Client: A tryptophan following two leucines on a loop is the most distinctive residue of this site on N-acylneuraminate-9-phosphatase from Apocrita. I have a 94-residue minibinder against it.

The target sequence: MAPDVVSMLLELRKKYCLGLITNGPSKAQWEKVEKLHIGHYFDVVLVSGDLLWEKPEAHIFHEACRILGVSPNNCIMVGDKLETDILGGLQAGLGGTVWIPISDKTRLSTDDPKPDYTIKRVTDLLPILNRRPGAPELEDSSSNASDGS

The starting binder: MRILSSSAEILGSRDGRVQGRVEIEVEIDRERERYRLYTYFILENGEIVEINSLDDLARRIGDLTRRDERELEREMYRVARRVRDEYLRRERRR

Backbone model:
């Protein structure tokens, strides 16, 4: 994992609880979490292959909130996939959604779910959150998901 | 490592499958720190067909011995089986 992302996660953990929600097969996704050594930075990791639910179904977002001990409206969903991360966060009633497009050329259409914020890199998240202190957060590293949900 | 508490709970069902969660609280003797660990399991036809590895939890805590890991796995299955049996009894009586 890039050093600047690690530094950002450590800064976030000073003020926020962090969750990771990833769609994909149980064994494959857990192997990625292990190999990337990312589990240490998150208070909860949910892999959809372990569950009856996946993004964008609200159940998986609400489960993450329950484990974190927070109300959904006090959580922010961050992700790169409109139809799972952003749609799921909106449908689950999370307090905010942040979209990080995979490509510079990706654009919203009128039929897409509408994120509250769009940023170029996950490391740009800190300036946004510093304007809204105290909000708990769910993080999504769906860029690690093998099925691209 | 010492297991302080453990429990399991049924979260819901879908298409003949039942979702459960195991929660285990542990204390790490060297650091005197407590960790709350979560893992998930699926029941199908009244049997546990999947239960998560604790690999992520082990990395959060640091160096668990193989004995500690086996102890955690045994406890995970013990409470999951207990809740499975309770769930099946309730389903017969509903």
């Amino acid at each position: 994992m890039a050093p600047d992302v690690v530094s950002m996660l450590l800064e976030l953990r000073k003020k926020y609880c962090l969750g990771l929600i990833t769609n994909g097969p149980s064994k494959a996704q857990w192997e990625k979490v292990e190999k990337l050594h990312i589990g240490h930075y998150f208070d909860v990791v949910l892999v959809s292959g372990d569950l009856l639910w996946e993004k964008p179904e609200a159940h998986i977002f609400h489960e993450a909130c329950r484990i974190l001990g927070v109300s959904p409206n006090n959580c922010i969903m961050v992700g790169d996939k409109l139809e799972t991360d952003i749609l799921g966060g909106l449908q689950a009633g999370l307090g905010g959604t942040v979209w990080i497009p995979i490509s510079d050329k990706t654009r919203l259409s009128t039929d897409d779910p509408k994120p509250d914020y769009t940023i170029k890199r996950v490391t740009d998240l800190l300036p946004i959150l510093n304007r809204r202190p105290g909000a708990p957060e769910l993080e999504d590293s769906s860029s690690n998901a093998s099925d691209g949900s | 490592m010492r297991i302080l508490s453990s429990s399991a709970e049924i979260l819901g069902s879908r298409d003949g499958r039942v979702q459960g969660r195991v929660e285990i609280e542990v204390e790490i003797d060297r650091e005197r720190e407590r960790y709350r660990l979560y893992t998930y399991f699926i029941l199908e036809n009244g049997e546990i067909v999947e239960i998560n590895s604790l690999d992520d939890l082990a990395r959060r805590i640091g160096d668990l011995t193989r004995r500690d890991e086996r102890e955690l796995e045994r406890e995970m299955y013990r409470v999951a089986r207990r809740v499975r049996d309770e769930y099946l009894r309730r389903e017969r009586r509903r």

How do they meet?

Consultant: Every structure and binding change here is a computer prediction, with nothing measured at the bench. The target's loop carries Leu51, Leu52 and Trp53, and the binder lays its sheet against it, using Arg14, Arg17, Gln19, Tyr40 and Ile42. Binder Arg21 and Tyr38 reach a target helix bearing Glu63 and Ile67, while the binder's first helix lies near target Trp30 and Glu34. Each variant is compared with the reference, the best design so far.

Client: What does Q19W, in the binder's second strand, do?

Consultant: Predicted affinity falls sharply, and no reliable complex emerges. Gln19 rests against target Leu51, Leu52 and Trp53 and hydrogen bonds to the Leu52 backbone. An indole is probably too bulky to reproduce that arrangement.

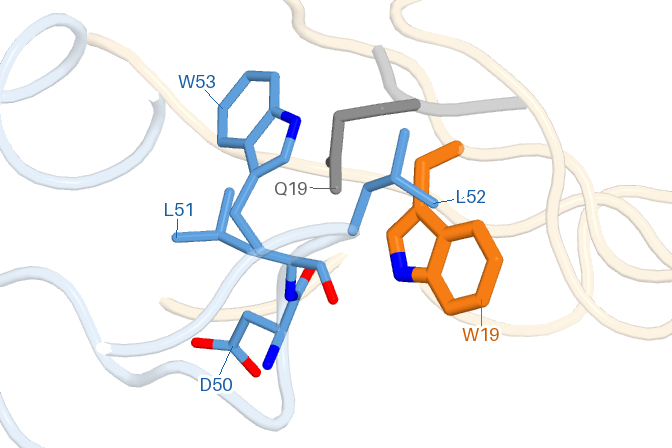
Q19W beside target Leu51, Leu52 and Trp53, with the old side chain gray, the new one orange and target residues blue. Each close-up shows one of several predicted models, with close polar atoms joined by dashes; only those that persist from model to model count as bonds in the text.

Client: And D55H, in the first helix?

Consultant: Predicted affinity rises, making this the reference. Asp55 puts a negative charge near target Glu34, whereas histidine hydrogen bonds to that glutamate and packs against target Trp30. Replacing repulsion with attraction plausibly outweighs two losses: binder Asp56 leaves Trp30, and binder Arg60 gives up its bond to the target's Asp43 backbone.

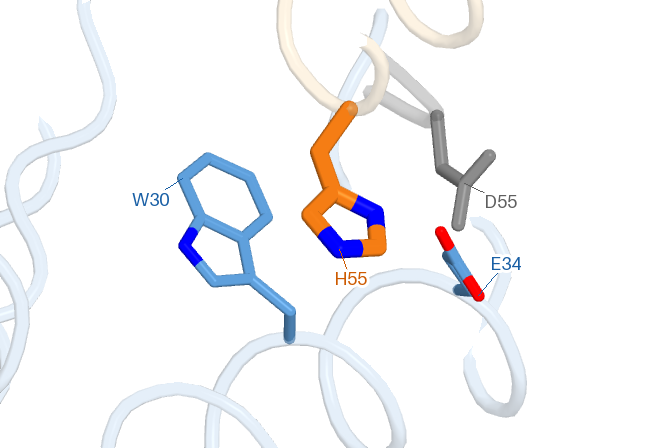
D55H with target Trp30 and Glu34.

Client: How about L11Q+Q19M+Y38E+Y40N, spread across the sheet?

Consultant: Predicted affinity is far lower, with the binder's placement uncertain. In the reference, Leu11 touches target Trp53, Tyr38 covers target Val44 and Ile67, and Tyr40 covers target Leu46 and Leu51. Polar replacements probably suit these greasy surfaces poorly, and methionine cannot make Gln19's hydrogen bond. No single edit can be blamed.

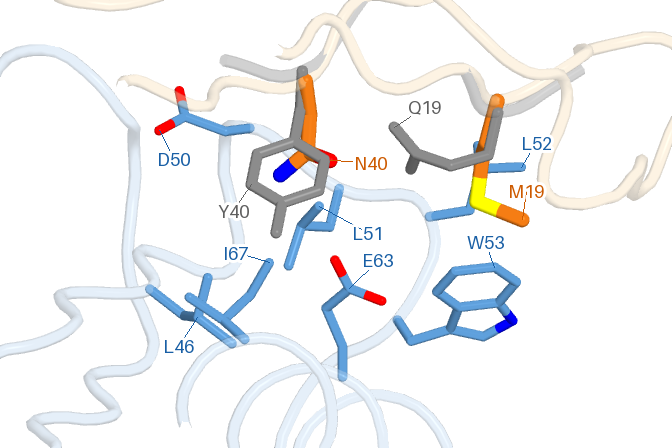
Q19M and Y40N laid onto the earlier pose, near target Leu46, Leu51, Leu52 and Glu63.

Client: What about Y40K alone, in the third strand?

Consultant: It brings a steep fall in predicted affinity and no trustworthy pose. Tyr40 does two jobs, packing on target Leu46 and Leu51 while hydrogen bonding to target Glu63. Lysine could in principle pair with the glutamate, but its flexible chain is probably a poor substitute for the ring.

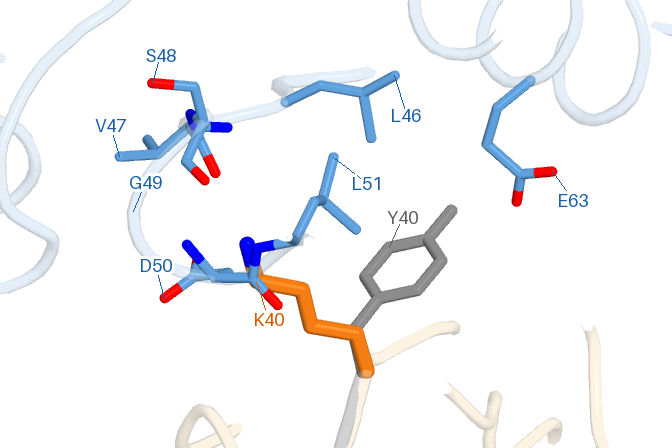
Y40K near target Leu46, Leu51 and Glu63.

Client: How does R17M+Q19I+E23R+R60Y fare?

Consultant: Predicted affinity is much lower, and the docking is unresolved. Binder Glu23 and Arg60 have no lasting target contacts in the reference, while Arg17 and Gln19 both lean on target Leu52. That makes the latter pair the likelier cause, especially as isoleucine has no amide to bond with the backbone.

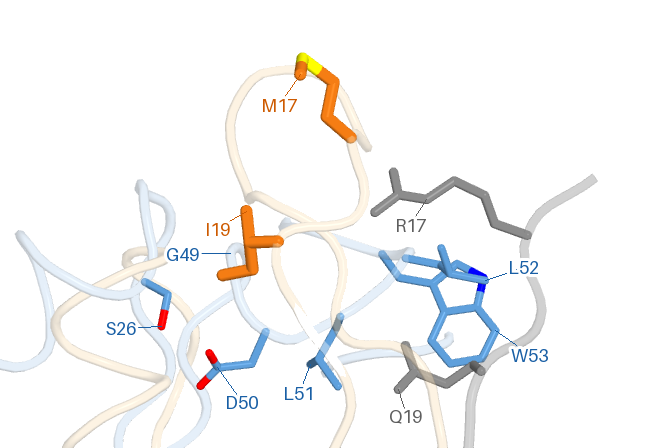
Q19I and R17M superimposed on the earlier pose, by target Leu51, Leu52 and Trp53.

Client: What happens with L11I+Y38F+I51L+N52H?

Consultant: Predicted affinity is higher, and all four edits enter the reference. Binder His52 packs against and hydrogen bonds to target Asp50, where Asn52 has no steady contact in the preceding design. Ile11 still touches target Trp53. Phe38 keeps target Ile67 but drops the tyrosine's contact with Val44 and its bond to the Val45 backbone. Binder Leu51 makes no steady contact. The histidine is a plausible contributor, though its share is not isolated.

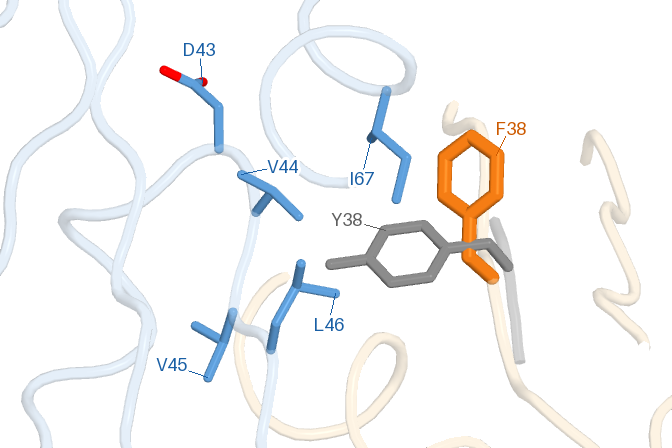
Y38F near target Val44, Val45 and Ile67.

Client: What does Q19M do by itself?

Consultant: Predicted affinity falls. Methionine still packs against target Leu51, Leu52 and Trp53, but the hydrogen bond to the Leu52 backbone disappears, and binder Arg21 stops packing on target Glu63. This suggests that even among hydrophobic side chains, a polar tip is valuable when there is backbone within reach.

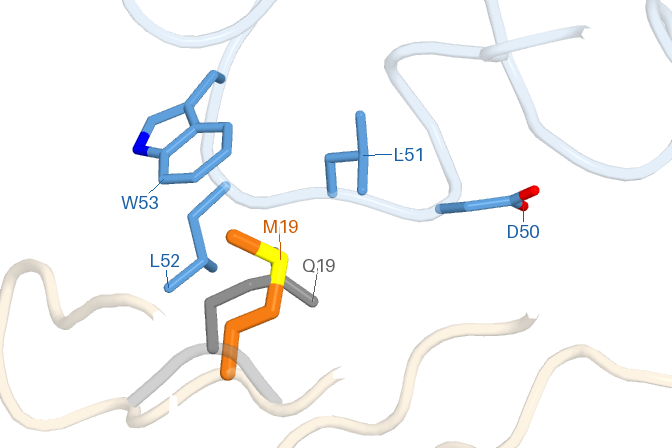
Q19M against target Leu51, Leu52 and Trp53.

Client: And I11L+F38Y+H52G+H55R?

Consultant: Here predicted affinity is lower. The two reversions keep their packing on target Trp53 and Ile67. Gly52, however, loses hold of target Asp50, and Arg55 only grazes target Lys27, Trp30 and Glu34. Losing the histidines' contacts is the likeliest explanation, and an opposite charge near Glu34 does not guarantee a firm pairing.

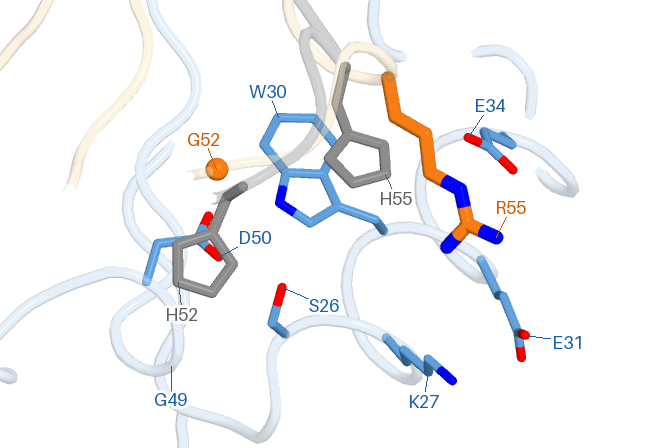
H55R and H52G near target Trp30, Glu34 and Asp50.

Client: How does Y40I compare?

Consultant: Predicted affinity falls a long way, leaving no dependable binding mode. Isoleucine is hydrophobic like the target's Leu46 and Leu51, but it is shorter than tyrosine and cannot hydrogen bond to Glu63. Together with Y40K, this suggests that the position needs ring packing and a polar tip in one side chain.

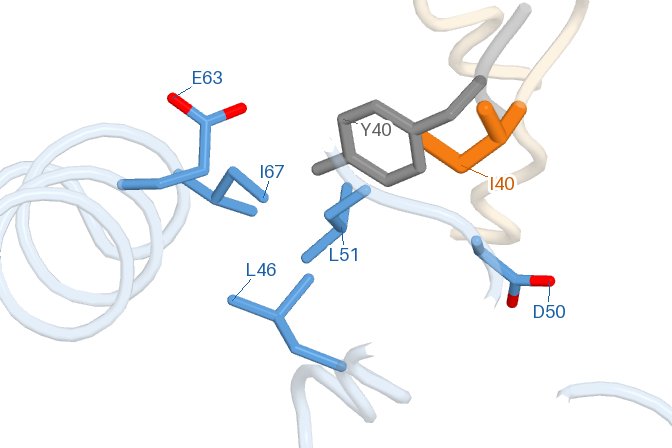
Y40I with target Leu46, Leu51 and Glu63.

Client: What about I11A+V18R+Q19E+H55Y?

Consultant: Predicted affinity is far lower, and the model cannot settle on a complex. Alanine offers less surface to target Trp53, and glutamate lacks the donor that Gln19 presumably presents to the Leu52 backbone. Tyrosine may fit differently from histidine beside target Trp30 and Glu34, while Val18 only brushes Leu52 to begin with. These effects cannot be separated.

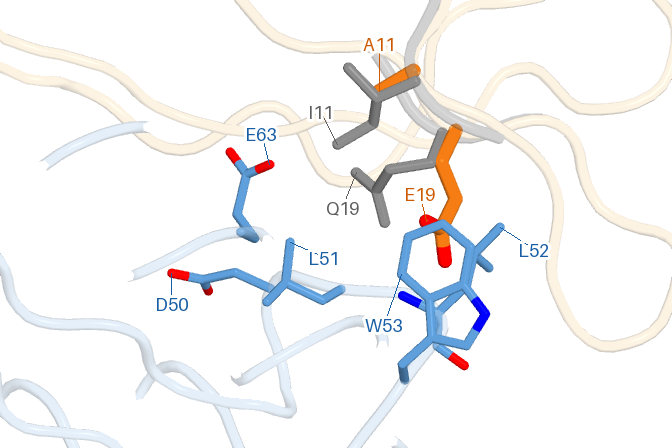
Q19E and I11A placed on the earlier pose, near target Leu52 and Trp53.

Client: And H52Y, in the binder's loop?

Consultant: Predicted affinity is about the same, so His52 stays. Tyrosine keeps the packing on target Asp50, adds target Ser26, and trades the hydrogen bond with Asp50 for one to the target's Gly49 backbone. Either polar ring seems to serve.

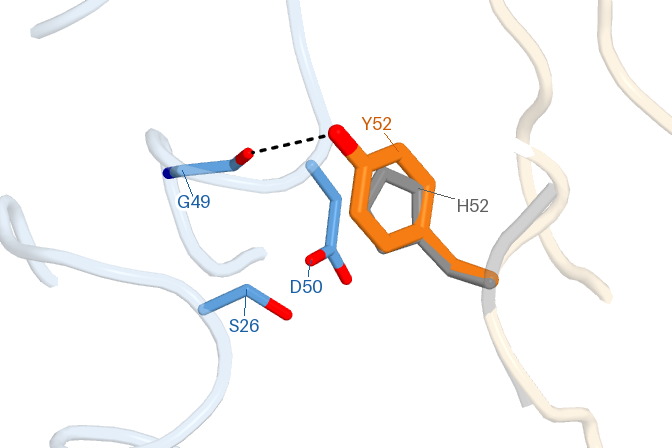
H52Y beside target Ser26, Gly49 and Asp50.

Client: What does A58N do in the first helix?

Consultant: It leaves predicted affinity essentially unchanged and is not kept. Neither alanine nor asparagine makes steady contact with the target, so this position probably has little say in binding.

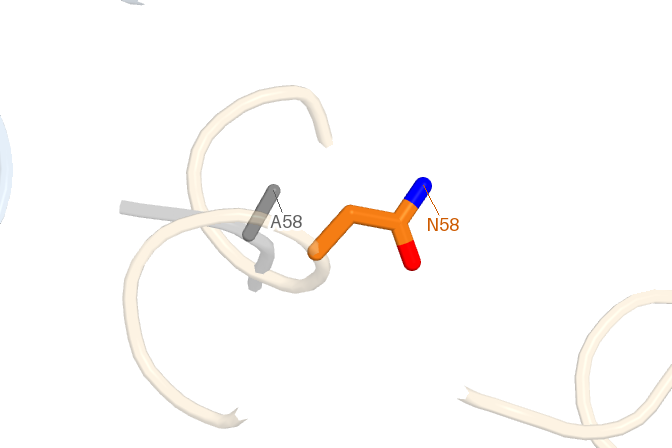
A58N, with no target residue close enough to be drawn.

Client: How about G12S+F38W+R59L+R60M?

Consultant: Predicted affinity falls heavily, with no credible docking. In the reference, Arg59 hydrogen bonds to the backbones of target Gly39, Phe42 and Asp43 and packs on Gly39, Val44 and Val45. Leucine cannot make those bonds, and tryptophan may crowd target Ile67. Gly12 and Arg60 make only glancing contact, but none of the four edits is isolated.

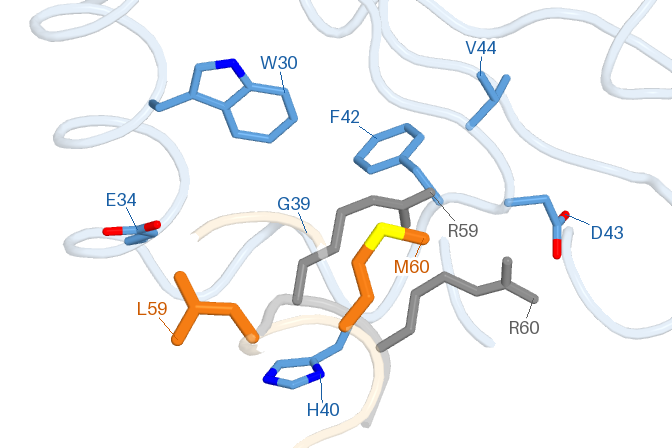
R59L and R60M overlaid on the earlier pose, near target Gly39, Phe42 and Asp43.

Client: What comes of I11T+R14K+F38K+H55M?

Consultant: Predicted affinity is much lower, and the pose is in doubt. Arg14 packs on target Leu52, bonds to its backbone and forms a salt bridge with target Glu57. Lysine keeps the charge but may not manage all three. The other edits bring polarity to target Trp53 and Ile67 and remove Glu34's hydrogen-bond partner, so the cause may be shared.

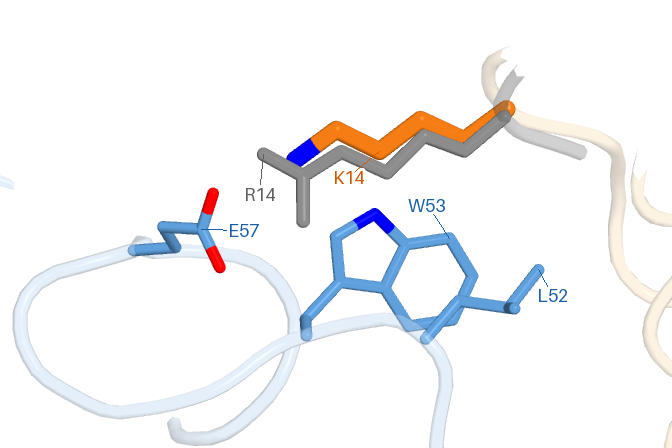
R14K set onto the earlier pose, with target Leu52, Trp53 and Glu57.

Client: And R17I, in the second strand?

Consultant: Predicted affinity falls. Isoleucine packs on target Leu52 just as arginine does, and binder Arg21 newly presses against target Arg66. That meeting of like charges may cost something, but the contacts do not clearly explain the result.

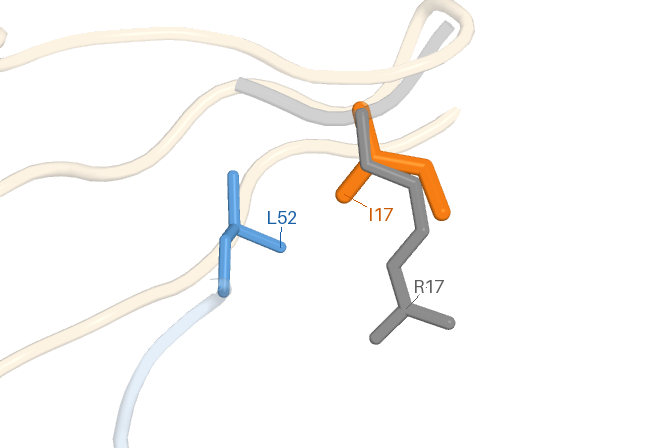
R17I next to target Leu52.

Client: What about I11F+G12N+Y40I+H55D?

Consultant: There is a large fall in predicted affinity, without a convincing complex. Y40I does that much alone, so it may be sufficient here. Asp55 also returns a negative charge to the neighborhood of target Glu34. Little can be learned about the larger side chains at binder positions 11 and 12, near target Trp53.

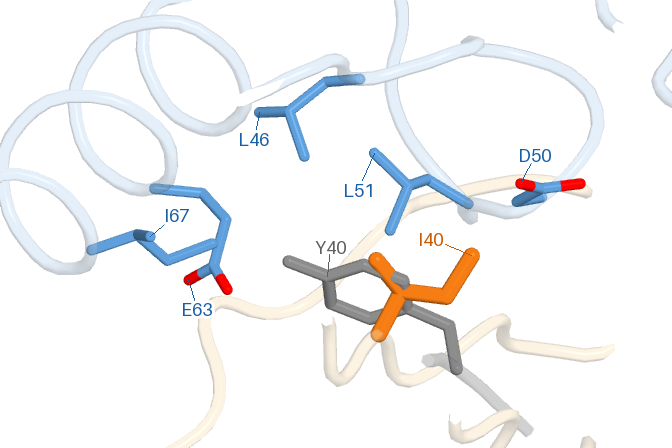
Y40I mapped onto the earlier pose, near target Leu46, Leu51 and Glu63.

Client: How does R21K fare?

Consultant: Predicted affinity is lower. Lysine preserves both the packing and the salt bridge with target Glu63, and it avoids the close approach to target Arg66. Elsewhere, binder Arg59 loses its bond to the target's Asp43 backbone. The local contacts do not account for the drop, so even a swap that conserves charge needs checking.

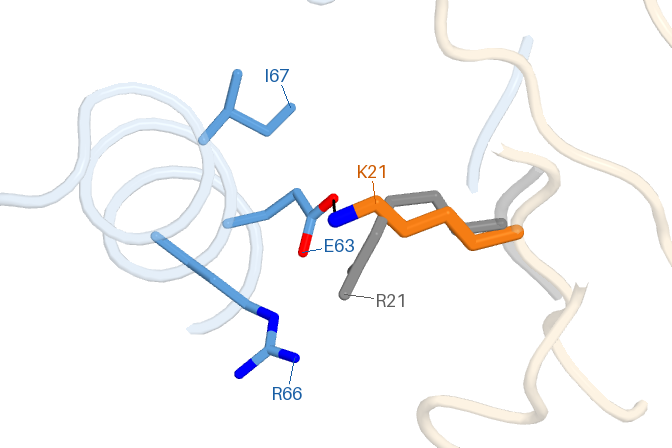
R21K with target Glu63, Arg66 and Ile67.

Client: And Y40I+H52F+R59E+R90E?

Consultant: Predicted affinity falls steeply, and no placement is reliable. Y40I could again explain it. In addition, phenylalanine cannot hydrogen bond to target Asp50, and glutamate cannot donate to the backbone carbonyls that Arg59 presumably engages. Arg90, in the binder's second helix, has no steady target contact to lose.

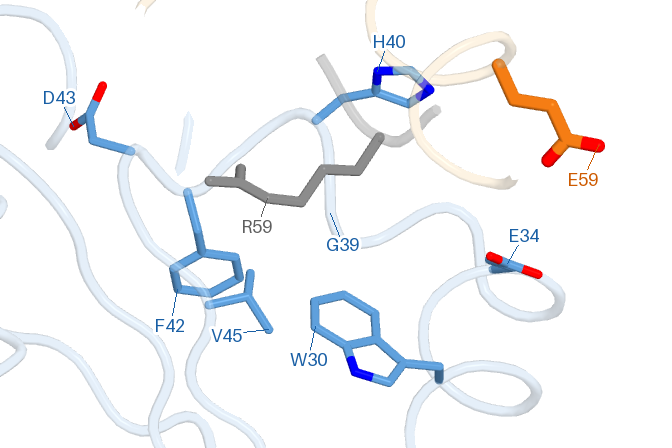
R59E laid onto the earlier pose, near target Gly39, Phe42 and Asp43.

Client: Which design comes out best overall?

Consultant: The one carrying L11I+Y38F+I51L+N52H+D55H. Its predicted affinity is far higher than the starting binder's, and its interface is modelled with confidence.

Its sequence: MRILSSSAEIIGSRDGRVQGRVEIEVEIDRERERYRLFTYFILENGEIVELHSLHDLARRIGDLTRRDERELEREMYRVARRVRDEYLRRERRR

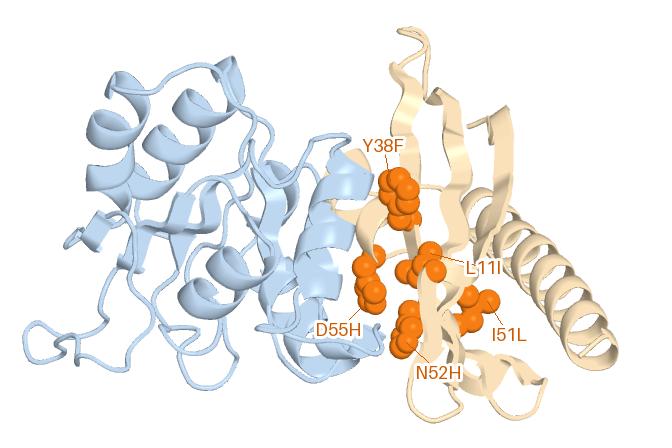
The final complex, with the target pale blue, the binder pale orange and side chains that differ from the start as orange spheres.

Client: So what does this target want from a binder?

Consultant: The predictions favor side chains that pack and hydrogen bond at once. The clearest cases are binder Tyr40, spanning target Leu46, Leu51 and Glu63, and binder Gln19, lying on the target's Leu51 to Trp53 loop while bonding to its backbone. Histidine at binder position 55 suits target Trp30 and Glu34, and histidine or tyrosine at 52 suits target Asp50.

Arginine is preferred at binder positions 17 and 21, by target Leu52 and Glu63. Binder Arg14 and Arg59 bond to target backbone and look worth keeping, as does hydrophobic packing from positions 11 and 38 onto target Trp53 and Ile67, though these four are only changed alongside other edits.

The predictions argue against an acid beside target Glu34, tryptophan or methionine in place of binder Gln19, and replacing binder Tyr40 with a side chain that offers only charge or only grease.